How can a binder grip a surface made mostly of loops, where greasy side chains lie among hydroxyls, charges and backbone groups that need hydrogen-bond partners? That is the problem posed by this site on a blue (type 1) copper domain-containing protein from Nitrososphaerota.

The target sequence: MEEAPMEEAPMEEAPMEPETVEVSIPKGTSTPGCEANEKCFIPSTVTTSVGSTVIWTNDDSAAHTVTSGTAVNGPDGVFDSSILMSGKTFEHTFDEAGSYDYFCVVHPWMTGKVIVV

The starting binder, a 124-residue nanobody: QVQLVESGGGLVQAGGSLRLSCAASERLSSIIIMGWFRQAPGKEREFVAAILLSNGSTDYADSVKGRFTISRDNNKNTISLQMNSLKPEDTAVYYCAALAPEDIGSSGGPFDHWGQGTQVTVSS

Here is the predicted structure of the unmutated complex.
């Protein structure tokens, strides 16, 4: 029985249900190439609800950042992990709906997005 | 090529303080990240502190948070590590390290330029 009546009204979001979403910075991302397939942050686009927390883990050996903004315009000040060494995590709780681009300042080809609804 | 020279190491009693300095051969504005690592005999080199030179953001190993402070002086092309409340466990050779734009995409390690190291010994 797979009529998804319990899983989530398919057209109805889980309103106001905070969740925790994990994002990985995988091995090898300090070398260009991951951006061609949007694999610098996995998943590269997170869609979640207001009040949710996203946790980034640096699974690479190189240092990275999770910095809101874009490489072209620079940091926008909404969140910034600072330097995130291998194995370290950074988390941010999104209290406002919106679209949040982010990138690694050290490796500007590495980009991601959090969409908060 | 960036060259790095550390200074300020020495012998200090537990609870004491030391300030390490690292001079860079180039302007700090041409460097992406600088930081400090340390290595005790028989152990792997470990991260201590780093500063992102574009905006001054810092990070620290959990074992030194609240006791160590990394800072920069753009006019002297130096970074410093103020080490307070020193413990015998802080005994190590301390290395200054840097990542420059030309080093992005190099193999595996977090930084590509390293100083020669300066010994810090904390006696009980």

All structures and binding outcomes here are computed predictions, not assay results. Numbering runs sequentially along each chain, without an antibody scheme, and residues are the binder's unless marked as the target's. Each variant is made from the template, the best design so far.

Does binding get worse or better with I104V and P110E? Far better, the prediction says. In CDR3, the smaller V104 keeps target W109 but loses target H107. P110 lies against target M85, whereas E110 hydrogen-bonds to target S61, which loses its bond to the G108 backbone. In CDR2, S57 and D59 gain hydrogen bonds to the backbone of target I83 and M85, respectively, and I33 of CDR1 gains target I83. The whole interface may be seated better, and both replacements enter the template.

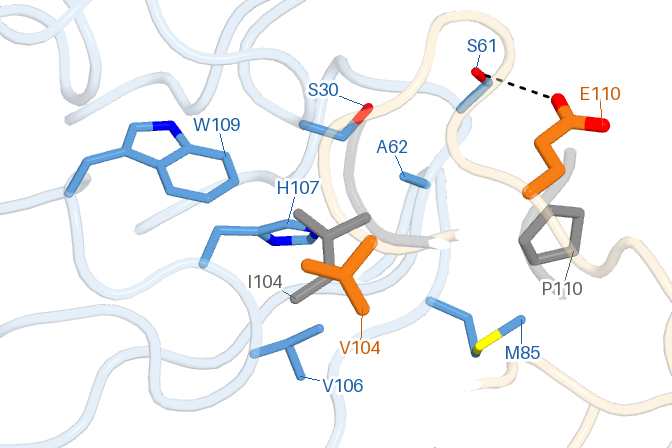
I104V and P110E near target S61, M85, H107 and W109, with old side chains gray, new ones orange and target residues blue. The close-ups each come from a single predicted structure, whose polar contacts are dashed; the text counts only contacts that most of the models share.

What is the expected effect of L52E, L99I and F111L? Greatly diminished binding. In the template, L52 rests on target I83 and F111 on target M85, while L99 grazes target V106. The variant has no reliable pose. A carboxylate pressed against isoleucine is a plausible cause, though losing the aromatic ring may also matter.

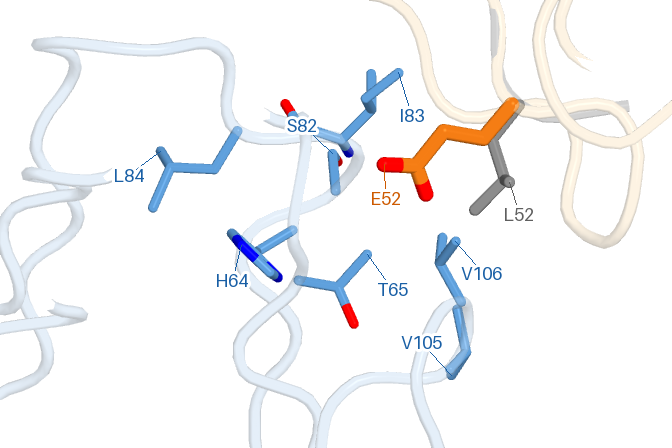
L52E overlaid on the template's pose, near target T65, I83 and V106.

Is the combination of I32W, G105N and E110Q an upgrade? No, a large predicted downgrade. No trustworthy complex emerges. Tryptophan may be too bulky where I32 meets target V106, and asparagine may crowd the target's S30–P32 loop, which G105 skims. Glutamine could still hydrogen-bond to target S61, but lacks glutamate's charge.

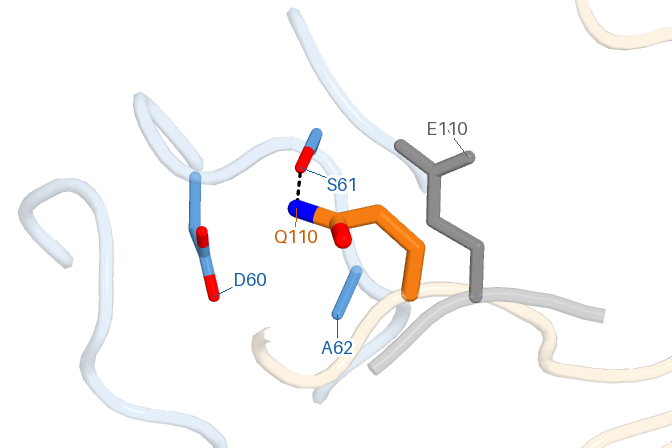
E110Q beside target D60, S61 and A62.

Do L52F, S57V and D59W make binding worse or better? Worse, most likely. The nanobody docks differently: F52 leaves target I83 for a patch including target P75 and F103, V57 also meets target P75, and W59 hydrogen-bonds to target D80. The new contacts apparently fail to repay the loss of the bonds from S57 and D59 to the target backbone and of D59's salt bridge to target K88.

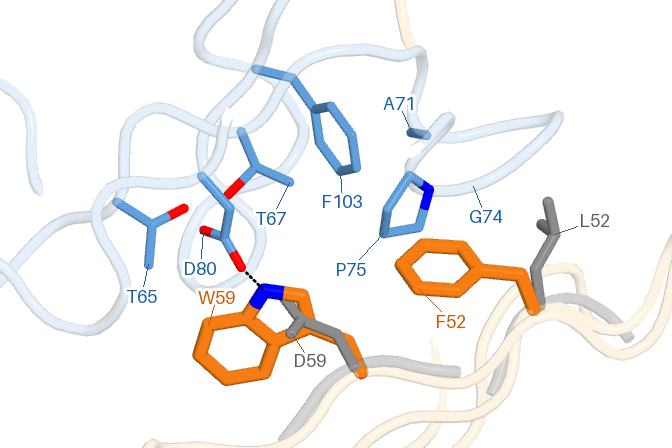
D59W and L52F near target P75, D80 and F103, with the old binder overlaid on the variant's pose.

How are I33Y, S57M and D59M expected to affect binding? They should diminish it sharply. The variant cannot be placed with confidence. Methionine side chains cannot reproduce the hydrogen bonds of S57 and D59 or the salt bridge, and tyrosine may overfill I33's space against target I83 and V106.

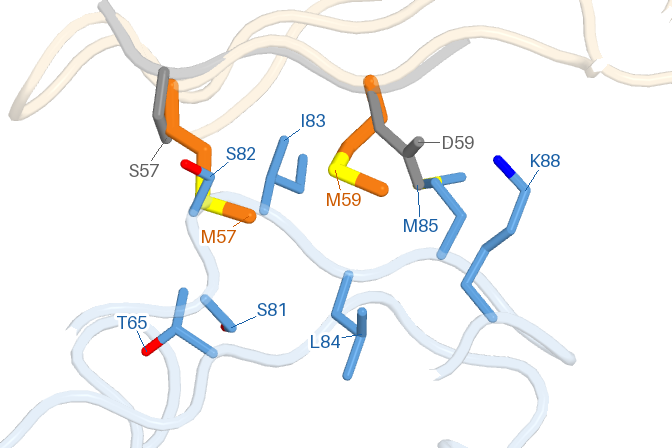
D59M and S57M overlaid on the template's pose, near target S82, I83, M85 and K88.

Are I32M and I33V an upgrade? No, a steep downgrade in the model. The template's I32 touches target V106, and I33 touches target I83 and V106. Both replacements remain hydrophobic, yet no dependable pose results, and the contacts do not explain so large a loss.

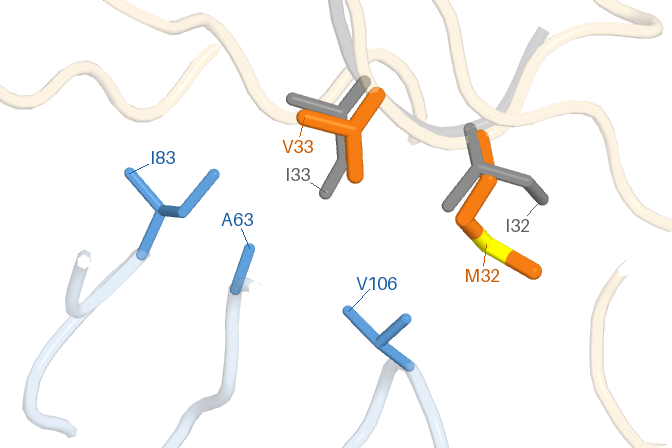
I33V and I32M beside target A63, I83 and V106.

Is binding worse or better with I32M, S54V and D112S? Better, most likely. M32 lies on target V106 as isoleucine does. V54 brushes target V105, where serine makes no steady contact, and position 112 has no lasting partner on the target either way. A little extra hydrophobic contact may help, but no single replacement can be credited. All three join the template.

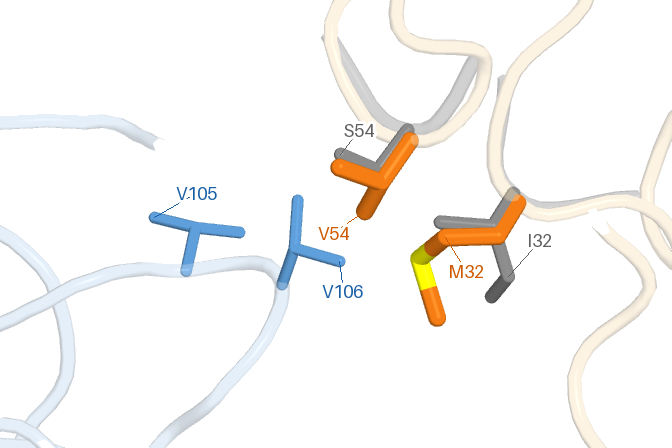
I32M and S54V beside target V105 and V106.

What should we expect from A50W, L52T and G109S? Much weaker predicted binding. No convincing pose appears. A50 sits just within reach of target I83 and M85, probably with too little room for tryptophan. Threonine offers target I83 less hydrocarbon than L52 does, and serine adds a side chain where G109 skirts target S30 and A62.

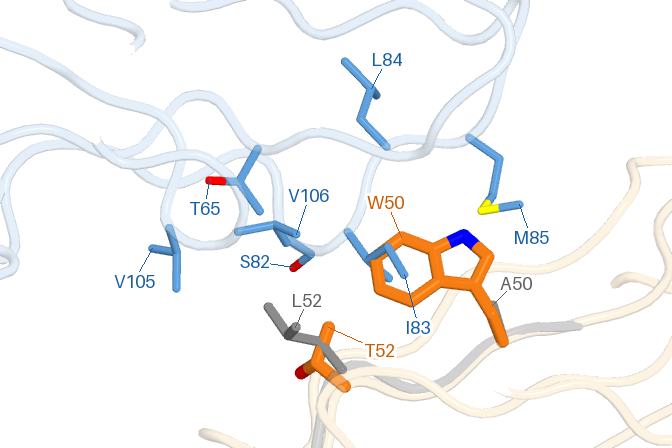
A50W and L52T overlaid on the template's pose, near target I83 and M85.

Do T58K, G105T and G109V amount to an upgrade? No, a major computed downgrade. The original contacts are light: T58 with target S82 and I83, and both glycines around target S30. Branched side chains may deny CDR3 the backbone shapes that glycine allows, though there is no reliable structure to check.

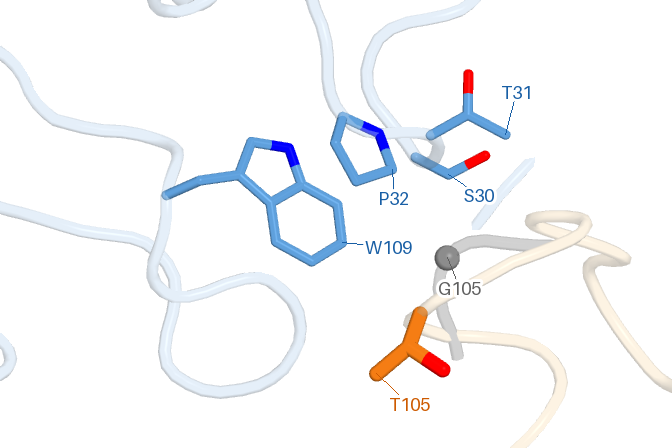
G105T overlaid on the template's pose, near target S30, T31, P32 and W109.

Will binding be worse or better with I51G, L99I and G105D? Far worse, most likely. I51 only grazes target I83, and L99 target V106, so lost contacts hardly explain the lack of a settled pose. Glycine may loosen the base of CDR2, or aspartate may fit poorly beside target P32 and W109.

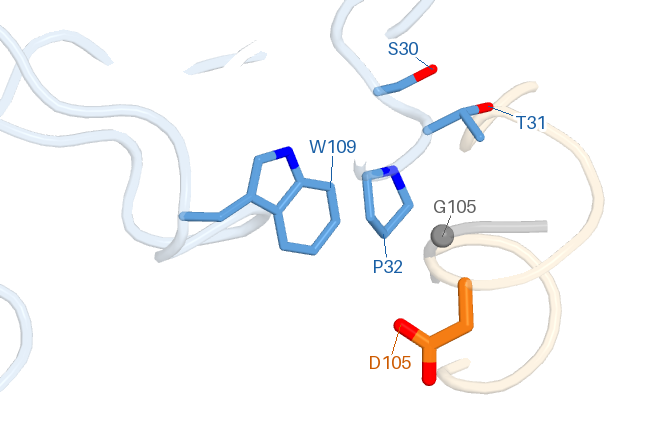
G105D beside target S30, T31, P32 and W109.

What is the expected effect of I33L, V104I and E110Y? A large loss of binding. The variant's placement is uncertain. Tyrosine puts a big ring where E110 hydrogen-bonds to target S61, and leucine changes the shape that I33 presents to target I83 and V106. V104, now against target V106 and W109, reverts to isoleucine, which the starting complex accommodates, so it seems unlikely to be the sole cause.

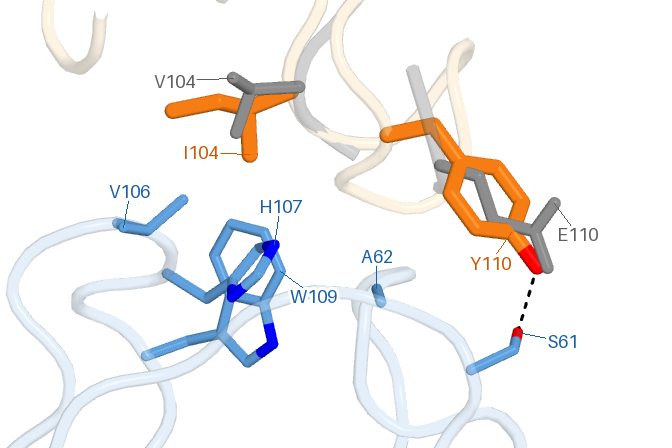
V104I and E110Y near target S61, A62, V106 and W109.

Is the variant with I33V, L53I and P101K an upgrade? Yes, a predicted upgrade. The shorter V33 keeps target I83 and gives up target V106, while positions 53 and 101 have no steady target contact before or after, so the contacts leave the gain unexplained. All three replacements enter the template. It now contains M32 with V33, the pair that fares so poorly on an earlier template, which suggests that their effect depends on the surrounding sequence.

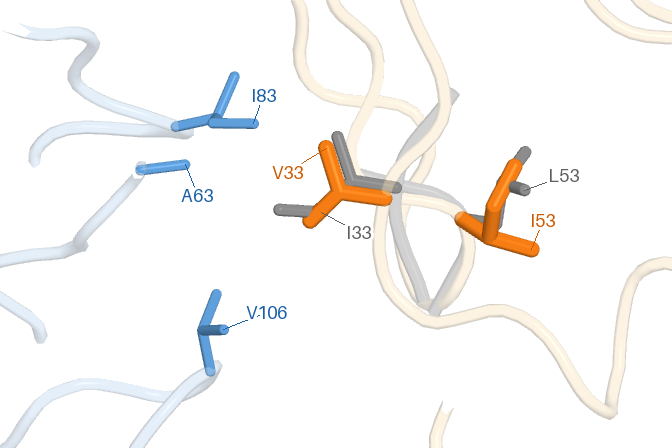
I33V and L53I, shown with target A63, I83 and V106.

Does binding get worse or better with S57D, T58I and V104T? Much worse, by prediction. No credible pose is found. S57 rests on target S82 and hydrogen-bonds to the target I83 backbone; aspartate removes its hydroxyl and brings negative charge toward target D80. Threonine puts a polar group into V104's contact with target W109, while T58 has only glancing contacts to lose.

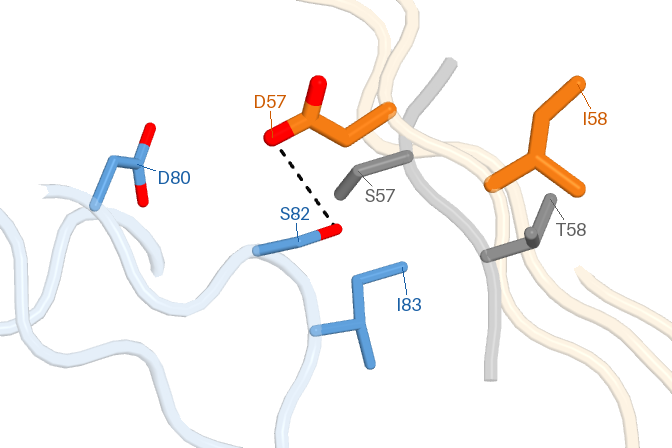
S57D and T58I near target D80, S82 and I83.

What are A50V and E110K expected to do to binding? Diminish it greatly. In this template, A50 sits against target M85, and E110 against target S61 and A62. The variant lacks a dependable pose, perhaps because valine crowds the methionine, or because a long, positive lysine cannot fill glutamate's place.

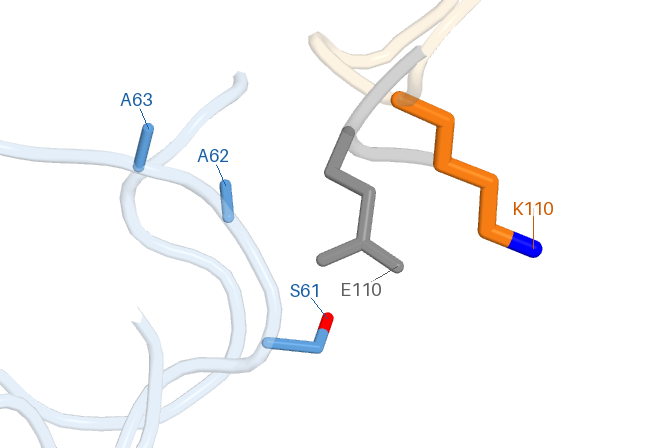
E110K overlaid on the template's pose, near target S61, A62 and A63.

Are A50W, S57I and L99Y an upgrade? No, a severe modelled downgrade. Again tryptophan replaces the small alanine facing target M85, and again no clear docking emerges. Isoleucine also lacks the hydroxyl that bonds S57 to the target backbone, and tyrosine adds bulk near target V106, so the cause may be shared.

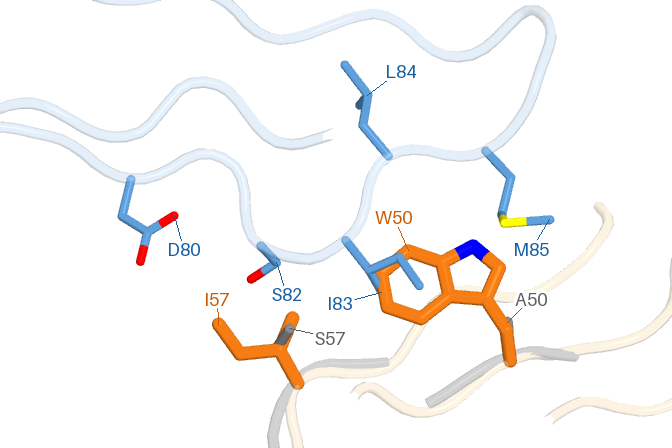
A50W and S57I overlaid on the template's pose, near target S82, I83 and M85.

Do L52F, S106W and F111L leave binding worse or better? Far worse, most likely. Positions 52 and 111 stay hydrophobic, yet the pose becomes unreliable, hinting that shape matters against target I83 and M85. Alternatively, tryptophan may not fit where S106 brushes target T31.

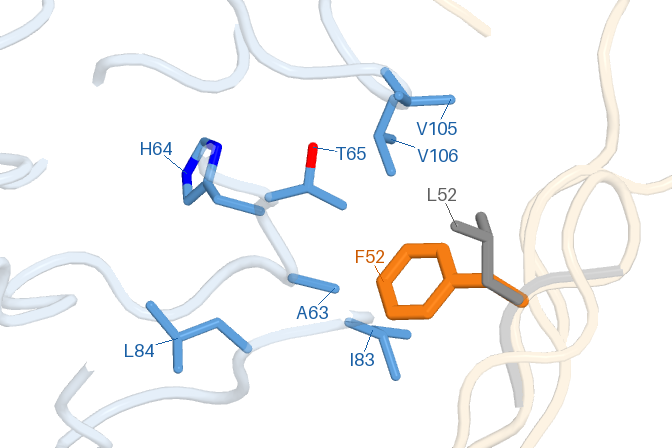
L52F overlaid on the template's pose, near target T65, I83 and V106.

What effect is expected from S57N, D59F and S107K? Sharply diminished binding. No well-defined complex results. Phenylalanine can supply neither D59's hydrogen bond to the target M85 backbone nor its salt bridge to target K88, a likely cost. Asparagine may also miss serine's bonding geometry at target I83, while S107 has only a faint contact with target T31 to lose.

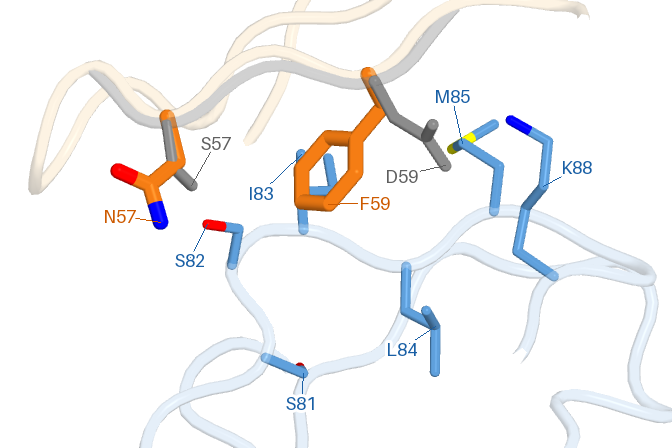
D59F and S57N overlaid on the template's pose, near target S82, I83, M85 and K88.

The best design overall carries I32M, I33V, L53I, S54V, P101K, I104V, P110E and D112S. It is predicted to bind far better than the starting nanobody, and its interface is modelled with confidence.

Its sequence: QVQLVESGGGLVQAGGSLRLSCAASERLSSIMVMGWFRQAPGKEREFVAAILIVNGSTDYADSVKGRFTISRDNNKNTISLQMNSLKPEDTAVYYCAALAKEDVGSSGGEFSHWGQGTQVTVSS

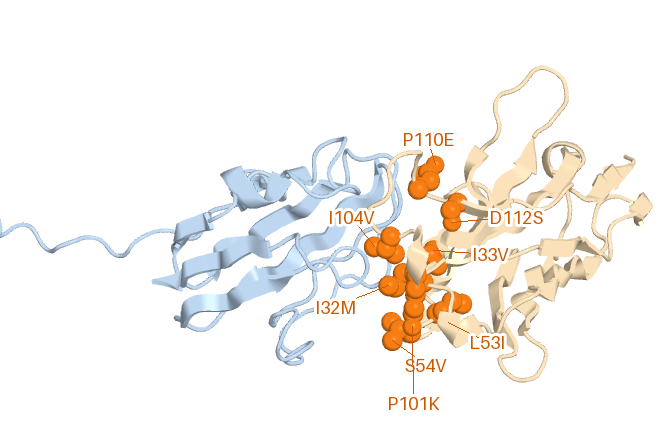
The whole final complex, with the target pale blue, the binder pale orange and side chains that differ from the start as orange spheres.

The predictions favor a binder that covers the target's hydrophobic residues with closely fitting nonpolar side chains. V33 and L52 meet target I83; F47, a small A50 and F111 gather around target M85; M32 covers target V106; and V104 rests on target W109.

They also favor particular polar partners beside that patch: serine at 57 for the backbone of target I83, aspartate at 59 for the backbone of target M85 and the charge of target K88, and glutamate at 110 beside target S61 and A62.

They disfavor variants that remove those polar groups, add large aromatic rings at 32, 33 or 50, exchange L52 for a polar or aromatic residue, or give side chains to G105 and G109. Because every variant combines replacements, these preferences are inferences, and even a mild hydrophobic replacement is best judged together with its neighbors.